# A nanobody at the tryptophan site of a DUF3224 protein

A tryptophan on one strand of the target, a DUF3224 domain-containing protein, offered a broad ring for a binder to lean on. Nearby lay a nonpolar patch and several acidic side chains.

Target sequence: MKFTQPFEITKWDQSTYDDADDVELGRATVGKTFADGELVGTSSAELLMVGTPAGPAAYTAVERFTGTLDGREGSFVMVHGASAEETASHGKVVASAGALTGLSGTVLYEHDDQGPRLTLDYELPG

Starting nanobody: EVQLLESGGGLVQPGGSLRLSCAASGFIFSSFGMSWVRQAPGKGPEWVSGISPVGDNAYYARSVKGRFTISRDNSKNTLYLQMNSLRAEDTAVYYCARHKHLEFFFRSVGDLDYRGQGTLVTVSS

The two are predicted to dock like this:
């Protein structure tokens, strides 16, 4: 099963924890709401990121979604990231619970002038 | 197409205040971090202030911290800069600018992909 769904960013709490040698290391808590598609619910992601004077270099994230996937109630955790050269962020499902137990798949995050969106390519037992 | 239109610049005496606005269109404004950048005559661009996509976190260059306040109204697609206690060295063209990376953004000019035509702020007695 594969779908692409827009989402809204509802929180972005970012700080710098190390800025030695013009290389900035940061962290952020990012909240999202999924309402218009196969996912209905919210997620929270914890990001670690690297910036340079030329701009962002890379980030990595752990993100938990809680809600429903096609009416099945549960949660799942994604890990994802990108380097600055990449036009999209790639990741995978690494844990799940509730009616989503056994969910596996790959995650693609994209942003452009049309806004942010998630593509989930998944399998669910049962 | 992405458009950013700054307004609110003008001539003001030292110690005075101005409020800049930036109207955004052609993109989902609430999904992007935004910044103000200024360029004084004969100088390179200087990052002034930035704000997260939601508007829940704001950042400032040391030269303006405590005097300037960035804000955004995502329902009106508008970015603001309230400038107080203005000084002669604040004289510059001010640009509204969009950060190109949406999953993370940084306090530098290096992460900016679009800017407007600018609005001139002159601080002079």
């Amino acid at each position: 099963m594969k779908f692409t769904q827009p989402f809204e960013i509802t929180k972005w709490d970012q700080s710098t924890y190390d800025d030695a040698d013009d290389v900035e290391l940061g962290r952020a808590t990012v909240g999202k709401t999924f309402a218009d598609g196969e996912l209905v619910g919210t997620s929270s992601a914890e990001l670690l990121m690297v910036g340079t004077p030329a701009g962002p270099a890379a980030y990595t994230a752990v993100e938990r979604f809680t809600g429903t996937l096609d009416g099945r109630e549960g949660s799942f955790v994604m890990v994802h990231g990108a380097s600055a050269e990449e036009t999209a962020s790639h990741g995978k499902v690494v844990a799940s619970a509730g009616a989503l137990t056994g969910l596996s798949g790959t995650v693609l995050y994209e942003h452009d002038d049309q806004g942010p969106r998630l593509t989930l390519d998944y399998e669910l037992p049962g | 197409e992405v458009q950013l239109l700054e307004s609110g610049g003008g001539l003001v005496q030292p110690g005075g205040s101005l409020r800049l606005s930036c109207a955004a269109s052609g993109f989902i404004f609430s999904s992007f971090g935004m910044s103000w950048v200024r360029q004084a005559p004969g100088k390179g661009p200087e990052w002034v202030s930035g704000i997260s996509p939601v508007g829940d976190n704001a950042y400032y260059a040391r030269s303006v911290k405590g005097r300037f306040t960035i804000s955004r109204d995502n329902s009106k697609n508008t970015l603001y800069l309230q400038m107080n206690s203005l000084r002669a060295e604040d004289t510059a063209v001010y640009y509204c600018a969009r950060h190109k990376h949406l999953e993370f953004f940084f306090r530098s000019v290096g992460d900016l992909d679009y800017r407007g035509q600018g609005t001139l702020v002159t601080v002079s007695s």

All structures and binding effects described here were computed, and none was measured. Numbering is sequential along each chain, without an antibody scheme.

Initially, the binder's CDR2 gathered around that tryptophan, target W12. CDR3 covered target M49, P56 and Y59, while CDR1 met the loop bearing target D113. Each design was made from the current lead, the best sequence up to that point.

## Design 1: L102P, F105P, F106S

Consider L102P, F105P and F106S in CDR3. Predicted affinity fell far below that of the starting nanobody. The original side chains had rested on target H111, W12 and the M49 region, respectively. No reliable pose emerged, so lost packing and backbone strain remained only possible causes.

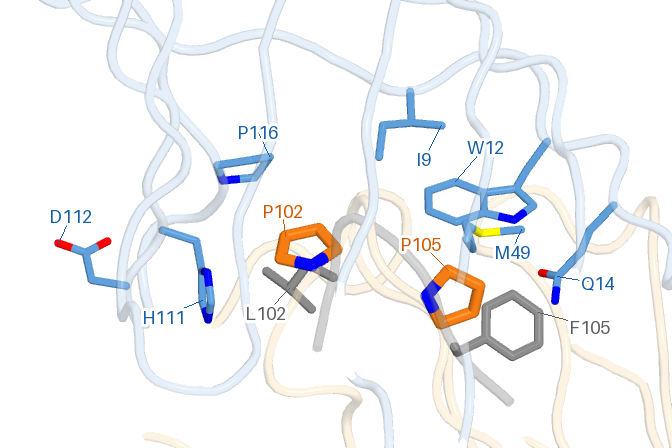
Edits F105P and L102P near target W12, Q14 and H111, with old side chains gray, new ones orange and target residues blue. Throughout, dashed lines are the polar contacts of just the one model drawn; the text follows the consensus of the predictions, so the two can differ.

## Design 2: R98M, F105Y, S108M

With R98M, F105Y and S108M, the modelled interface was much worse than the current lead's. Methionine could not preserve the salt bridge from binder R98 to target D113, but the complex was too uncertain to blame any single edit.

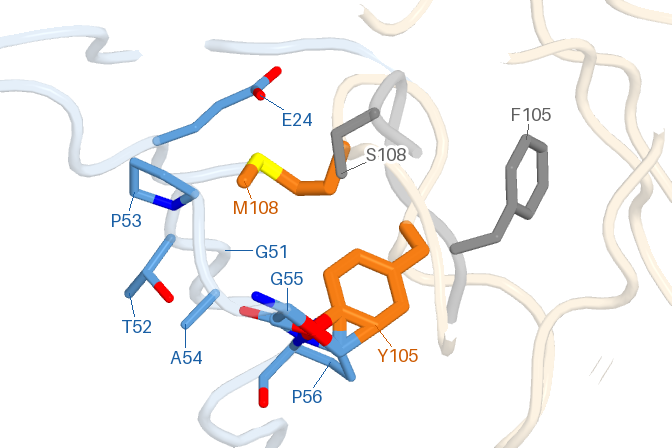
Edits F105Y and S108M near target E24 and G51 through P56.

## Design 3: I28T, E103Y, F106R

The edits I28T, E103Y and F106R left predicted binding about unchanged and were not kept. Threonine added a hydrogen bond to the target Q114 backbone, and tyrosine reached beyond target Y59 to W12, M49 and P56. Arginine traded packing for salt bridges with target D19 and E24, while binder R107 switched from target E24 to D22. Gains and losses may have cancelled.

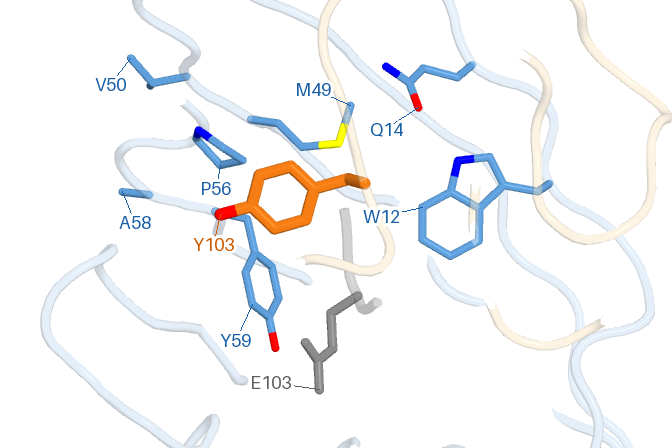
Edit E103Y near target W12, M49 and Y59, with the old binder laid onto the new pose.

## Design 4: G26K

Consider G26K in CDR1. Expected affinity was neither raised nor lowered, and glycine stayed. Both residues merely grazed target D113, so the added charge found no salt bridge.

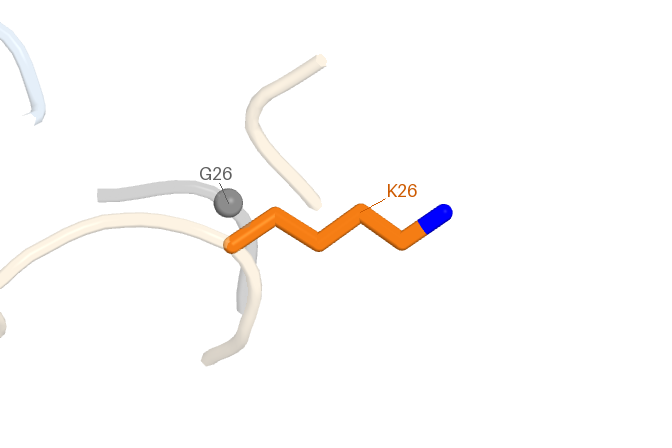
Edit G26K, with no target residue close enough to draw.

## Design 5: F32H, V54E, S108Y

The computed interface for F32H, V54E and S108Y was far poorer than the current lead's, with no dependable pose. Binder F32 and S108 had been marginal contacts, whereas V54 had sat against target I9, T10 and K11. Placing a charge there was plausibly costly, though that edit was not isolated.

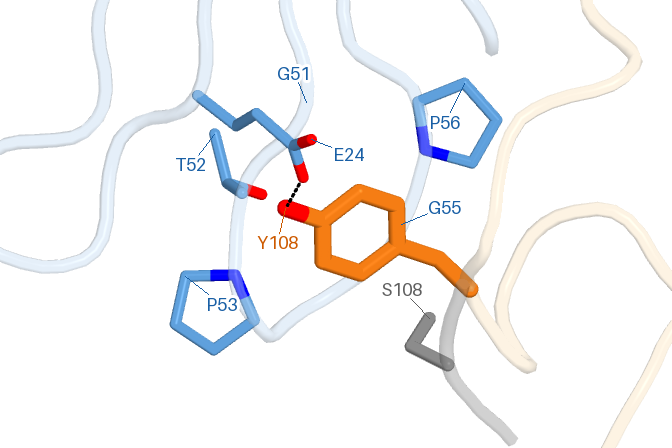
Edit S108Y near target T52, P53 and G55.

## Design 6: G33A

The edit G33A improved predicted binding and entered the current lead. Neither residue at this CDR1 position held a steady target contact, so contacts did not explain the gain. Alanine may have steadied the loop by restricting its backbone.

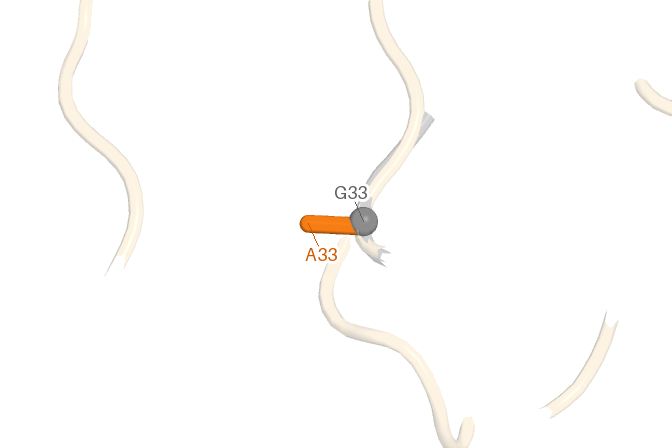
Edit G33A, with no target residue within drawing range.

## Design 7: G26R, R98V, E103R

Consider G26R, R98V and E103R. Predicted affinity dropped sharply relative to the current lead. Binder R26 only brushed target D113, and V98 lost the salt bridge to it. Position 103 moved from target Y59 to W12, bringing a positive charge near target K32. Either electrostatic change could have hurt.

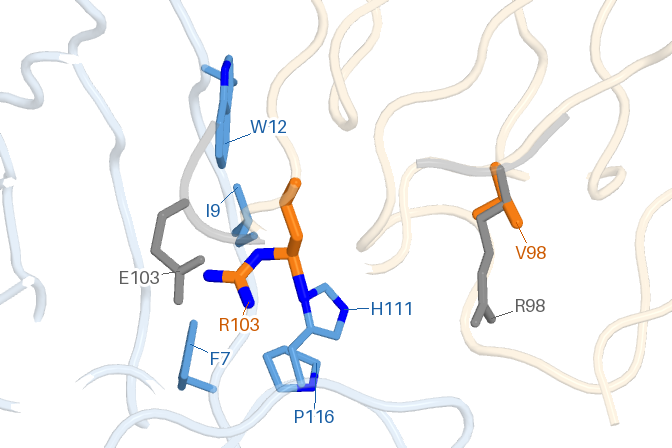
Edits E103R and R98V near target W12 and H111, with the old binder laid onto the new pose.

## Design 8: L102P

With L102P alone, the modelled interface was far worse than the current lead's, and the binder could not be placed reliably. Leucine had fitted against target W12, H111 and P116. Proline, shorter and more rigid, probably sacrificed packing or distorted CDR3.

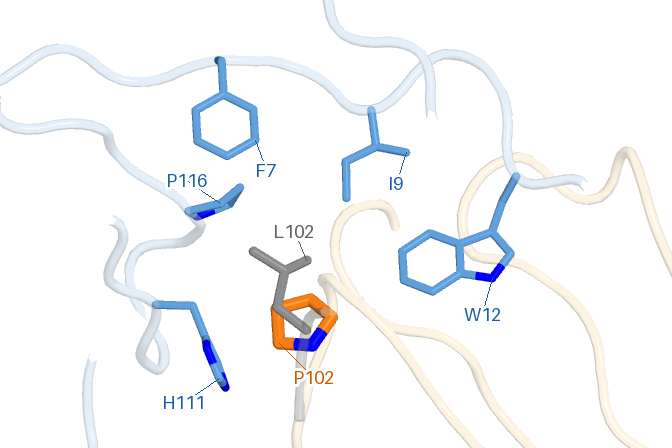
Edit L102P near target W12, H111 and P116.

## Design 9: S31T, L102P, E103Y

Together, S31T, L102P and E103Y weakened predicted binding. Binder T31 lost a backbone hydrogen bond to target H111, P102 retained only target H111, and Y103 exchanged packing on target Y59 for glancing contacts. The setback was smaller than with proline alone, for reasons the contacts left unclear.

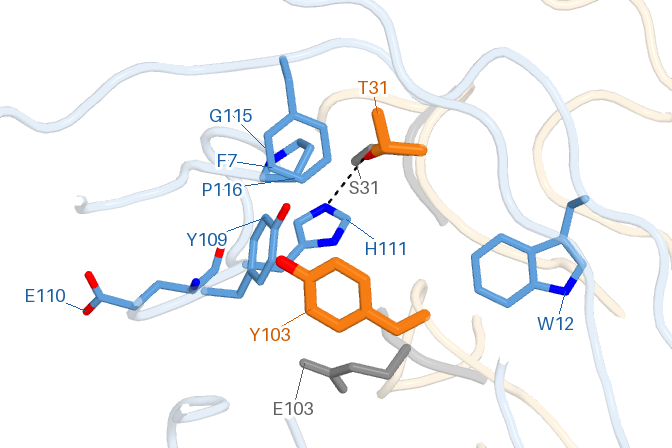
Edits E103Y and S31T near target W12, H111 and P116.

## Design 10: L102Y, E103F, G110A

Consider L102Y, E103F and G110A. Predicted affinity rose, and all three joined the current lead. Binder Y102 kept target W12 and H111, gave up P116, reached Y59 and hydrogen-bonded to K32. Binder F103 spread from target Y59 across M49, P56, A57 and A58, a nonpolar surface chemically better suited to a phenyl ring than to a carboxylate. Binder A110 settled against target A54. The credit belonged to the combination.

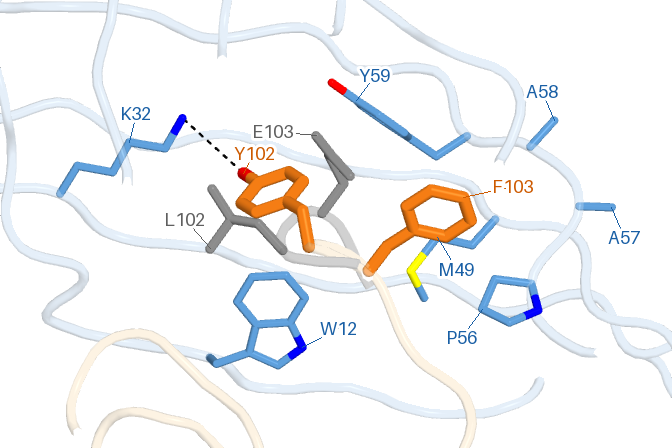
Edits E103F and L102Y near target W12, K32, M49 and Y59.

## Design 11: P53I, Y102L, F103E

The computed interface for P53I, Y102L and F103E fell far short of the current lead's. In CDR2, isoleucine added target I9 to the W12 contact. However, leucine lost target K32 and Y59, and glutamate lost target P56 through A58. The reversions probably mattered, though removing proline could also have loosened CDR2.

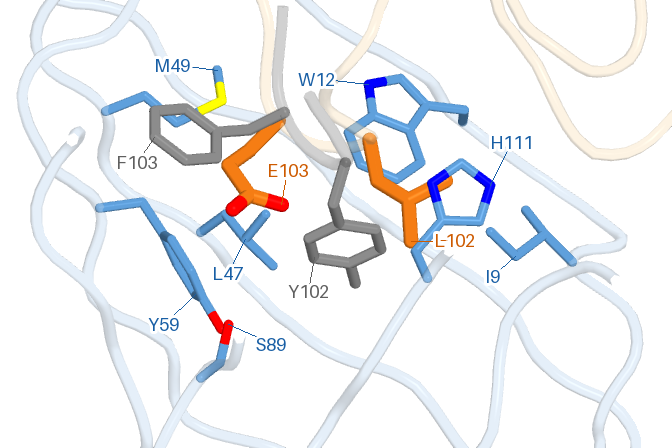
Edits F103E and Y102L near target W12, M49 and Y59.

## Design 12: F105P

The edit F105P greatly weakened predicted binding. In the current lead, CDR3 sat differently than at the start, with F105 now covering target E24, G26 and M49 through G51. Proline only skimmed target Q14, and binder Y102 and F103 lost contacts too, suggesting that the ring had anchored its neighbours.

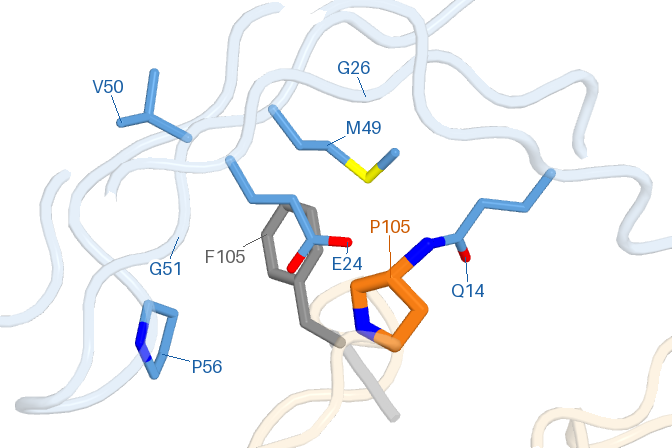
Edit F105P near target Q14, E24 and M49.

## Design 13: Y102L, F103Y, A110G

Consider Y102L, F103Y and A110G. Expected affinity stayed about level, and the current lead stood. Leucine lost the bond to target K32, tyrosine lay against target W12 and Y59, and glycine relinquished packing on target A54. New hydrogen bonds from binder S108 to the backbone of target T52 and G55 may have compensated. In this setting, binder Y102 appeared dispensable.

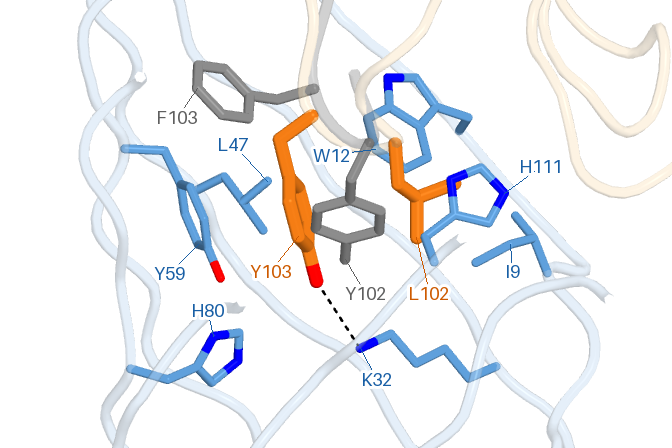
Edits F103Y and Y102L near target W12, K32 and Y59.

## Design 14: I28P

With I28P, the modelled interface roughly equalled the current lead's, and the edit was not adopted. Proline touched target Q114 and G115 as isoleucine had, suggesting a tolerant CDR1 position.

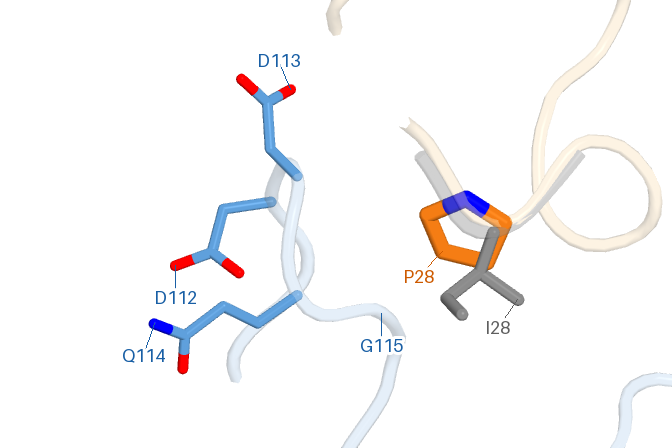
Edit I28P near target Q114 and G115.

## Design 15: F104L

The edit F104L weakened predicted binding. Leucine preserved the backbone hydrogen bond to target Q14 but lost the ring's packing on W12 and Q14. Binder H101, Y102 and F103 also shed contacts, so leucine may have unsettled the surrounding loop.

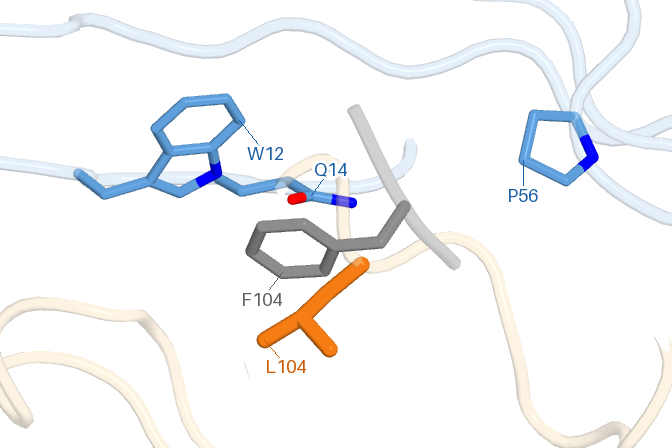
Edit F104L near target W12, Q14 and P56.

## Design 16: V54L

Consider V54L in CDR2. Predicted affinity was lowered greatly. Leucine met the same target residues, I9, T10 and K11, while binder N57 lost touch with target D13. These contacts hardly explained so large a drop; perhaps the longer side chain fitted poorly against the strand.

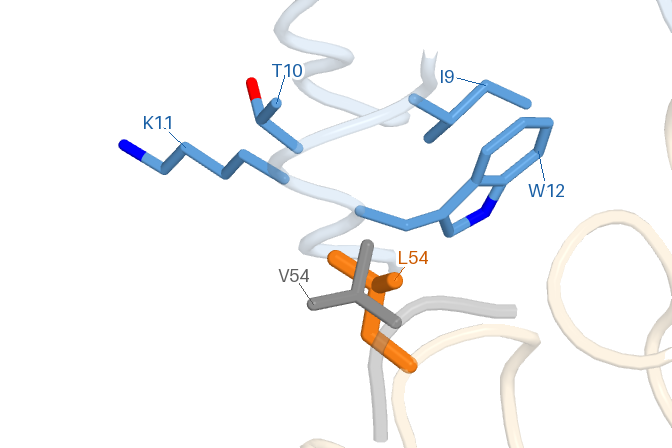
Edit V54L near target I9, T10 and K11.

## Design 17: I28P, N57S, F104T

The computed interface for I28P, N57S and F104T surpassed the current lead's, and all three were carried forward. Proline rested on target D113 and G115. Serine lost target D13 but kept the hydrogen bond to the W12 backbone. Threonine gave up the ring's packing while holding the backbone bond to target Q14.

Binder D56, F105 and F106 gained contacts with target W12, L25 and Q14, respectively. Since I28P alone had been neutral, the smaller residues at 57 and 104 may have let the loops settle, but neither was tested separately.

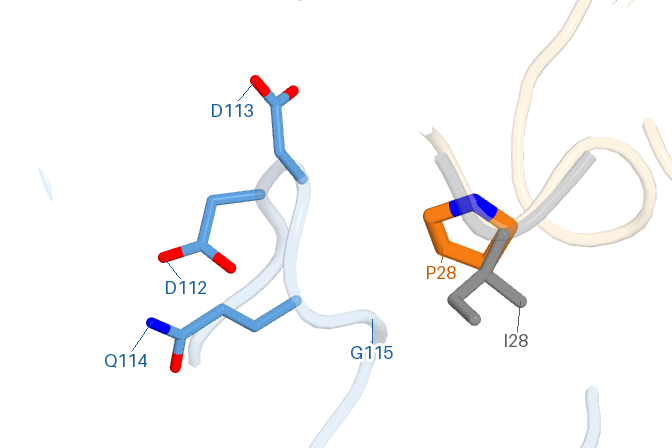
Edit I28P near target D113 and G115.

## Design 18: P28T, F103Y, F106R

Together, P28T, F103Y and F106R weakened predicted binding and were discarded. Threonine hydrogen-bonded to the backbone of target D113 and Q114, and arginine left target Q14 to bond with T16 and E24. Yet tyrosine lost target A84, as did binder H101, and binder S31 lost target P116. The added polar contacts apparently did not repay those losses.

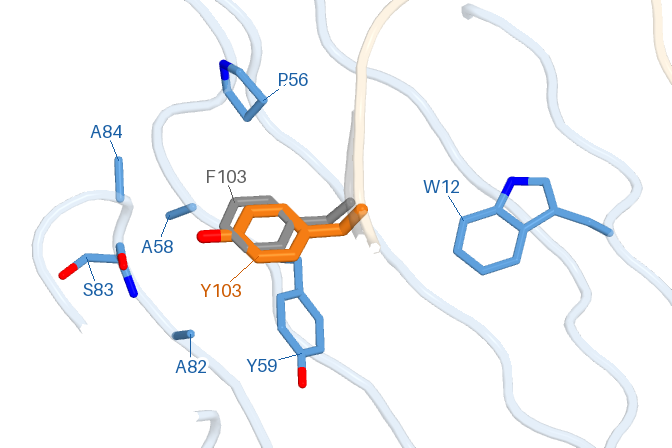
Edit F103Y near target P56, Y59 and A84.

## The resulting nanobody

Design 17 was the best overall, carrying I28P, G33A, N57S, L102Y, E103F, F104T and G110A. Its interface was confidently modelled, and its predicted binding was far better than at the start.

Final sequence: EVQLLESGGGLVQPGGSLRLSCAASGFPFSSFAMSWVRQAPGKGPEWVSGISPVGDSAYYARSVKGRFTISRDNSKNTLYLQMNSLRAEDTAVYYCARHKHYFTFFRSVADLDYRGQGTLVTVSS

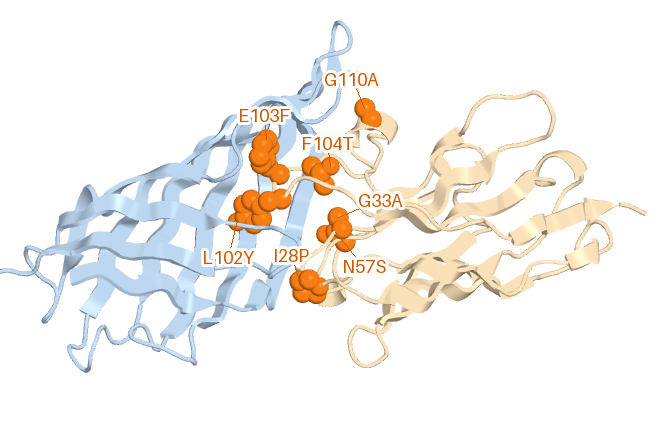
The final complex, with the target pale blue, the binder pale orange and side chains that differ from the start as orange spheres.

## What the target wanted

The predictions favored an aromatic CDR3 core: Y102 against target W12 and K32, F103 on the nonpolar patch around target P56 and Y59, and F105 over target M49 through G51. They also favored alanine at binder position 33 and compact valine at 54. Position 104 kept its backbone bond to target Q14 and accepted threonine alongside other edits. Around this core, binder D56 and S57 bonded to the target W12 backbone, R98 paired with target D113, and R107 with target D19 and E24.

The predictions disfavored proline at binder positions 102 and 105 and leucine at 54 and 104. Designs that removed R98 or introduced a charge at 54 or 103 also fared poorly, although those edits always came with others.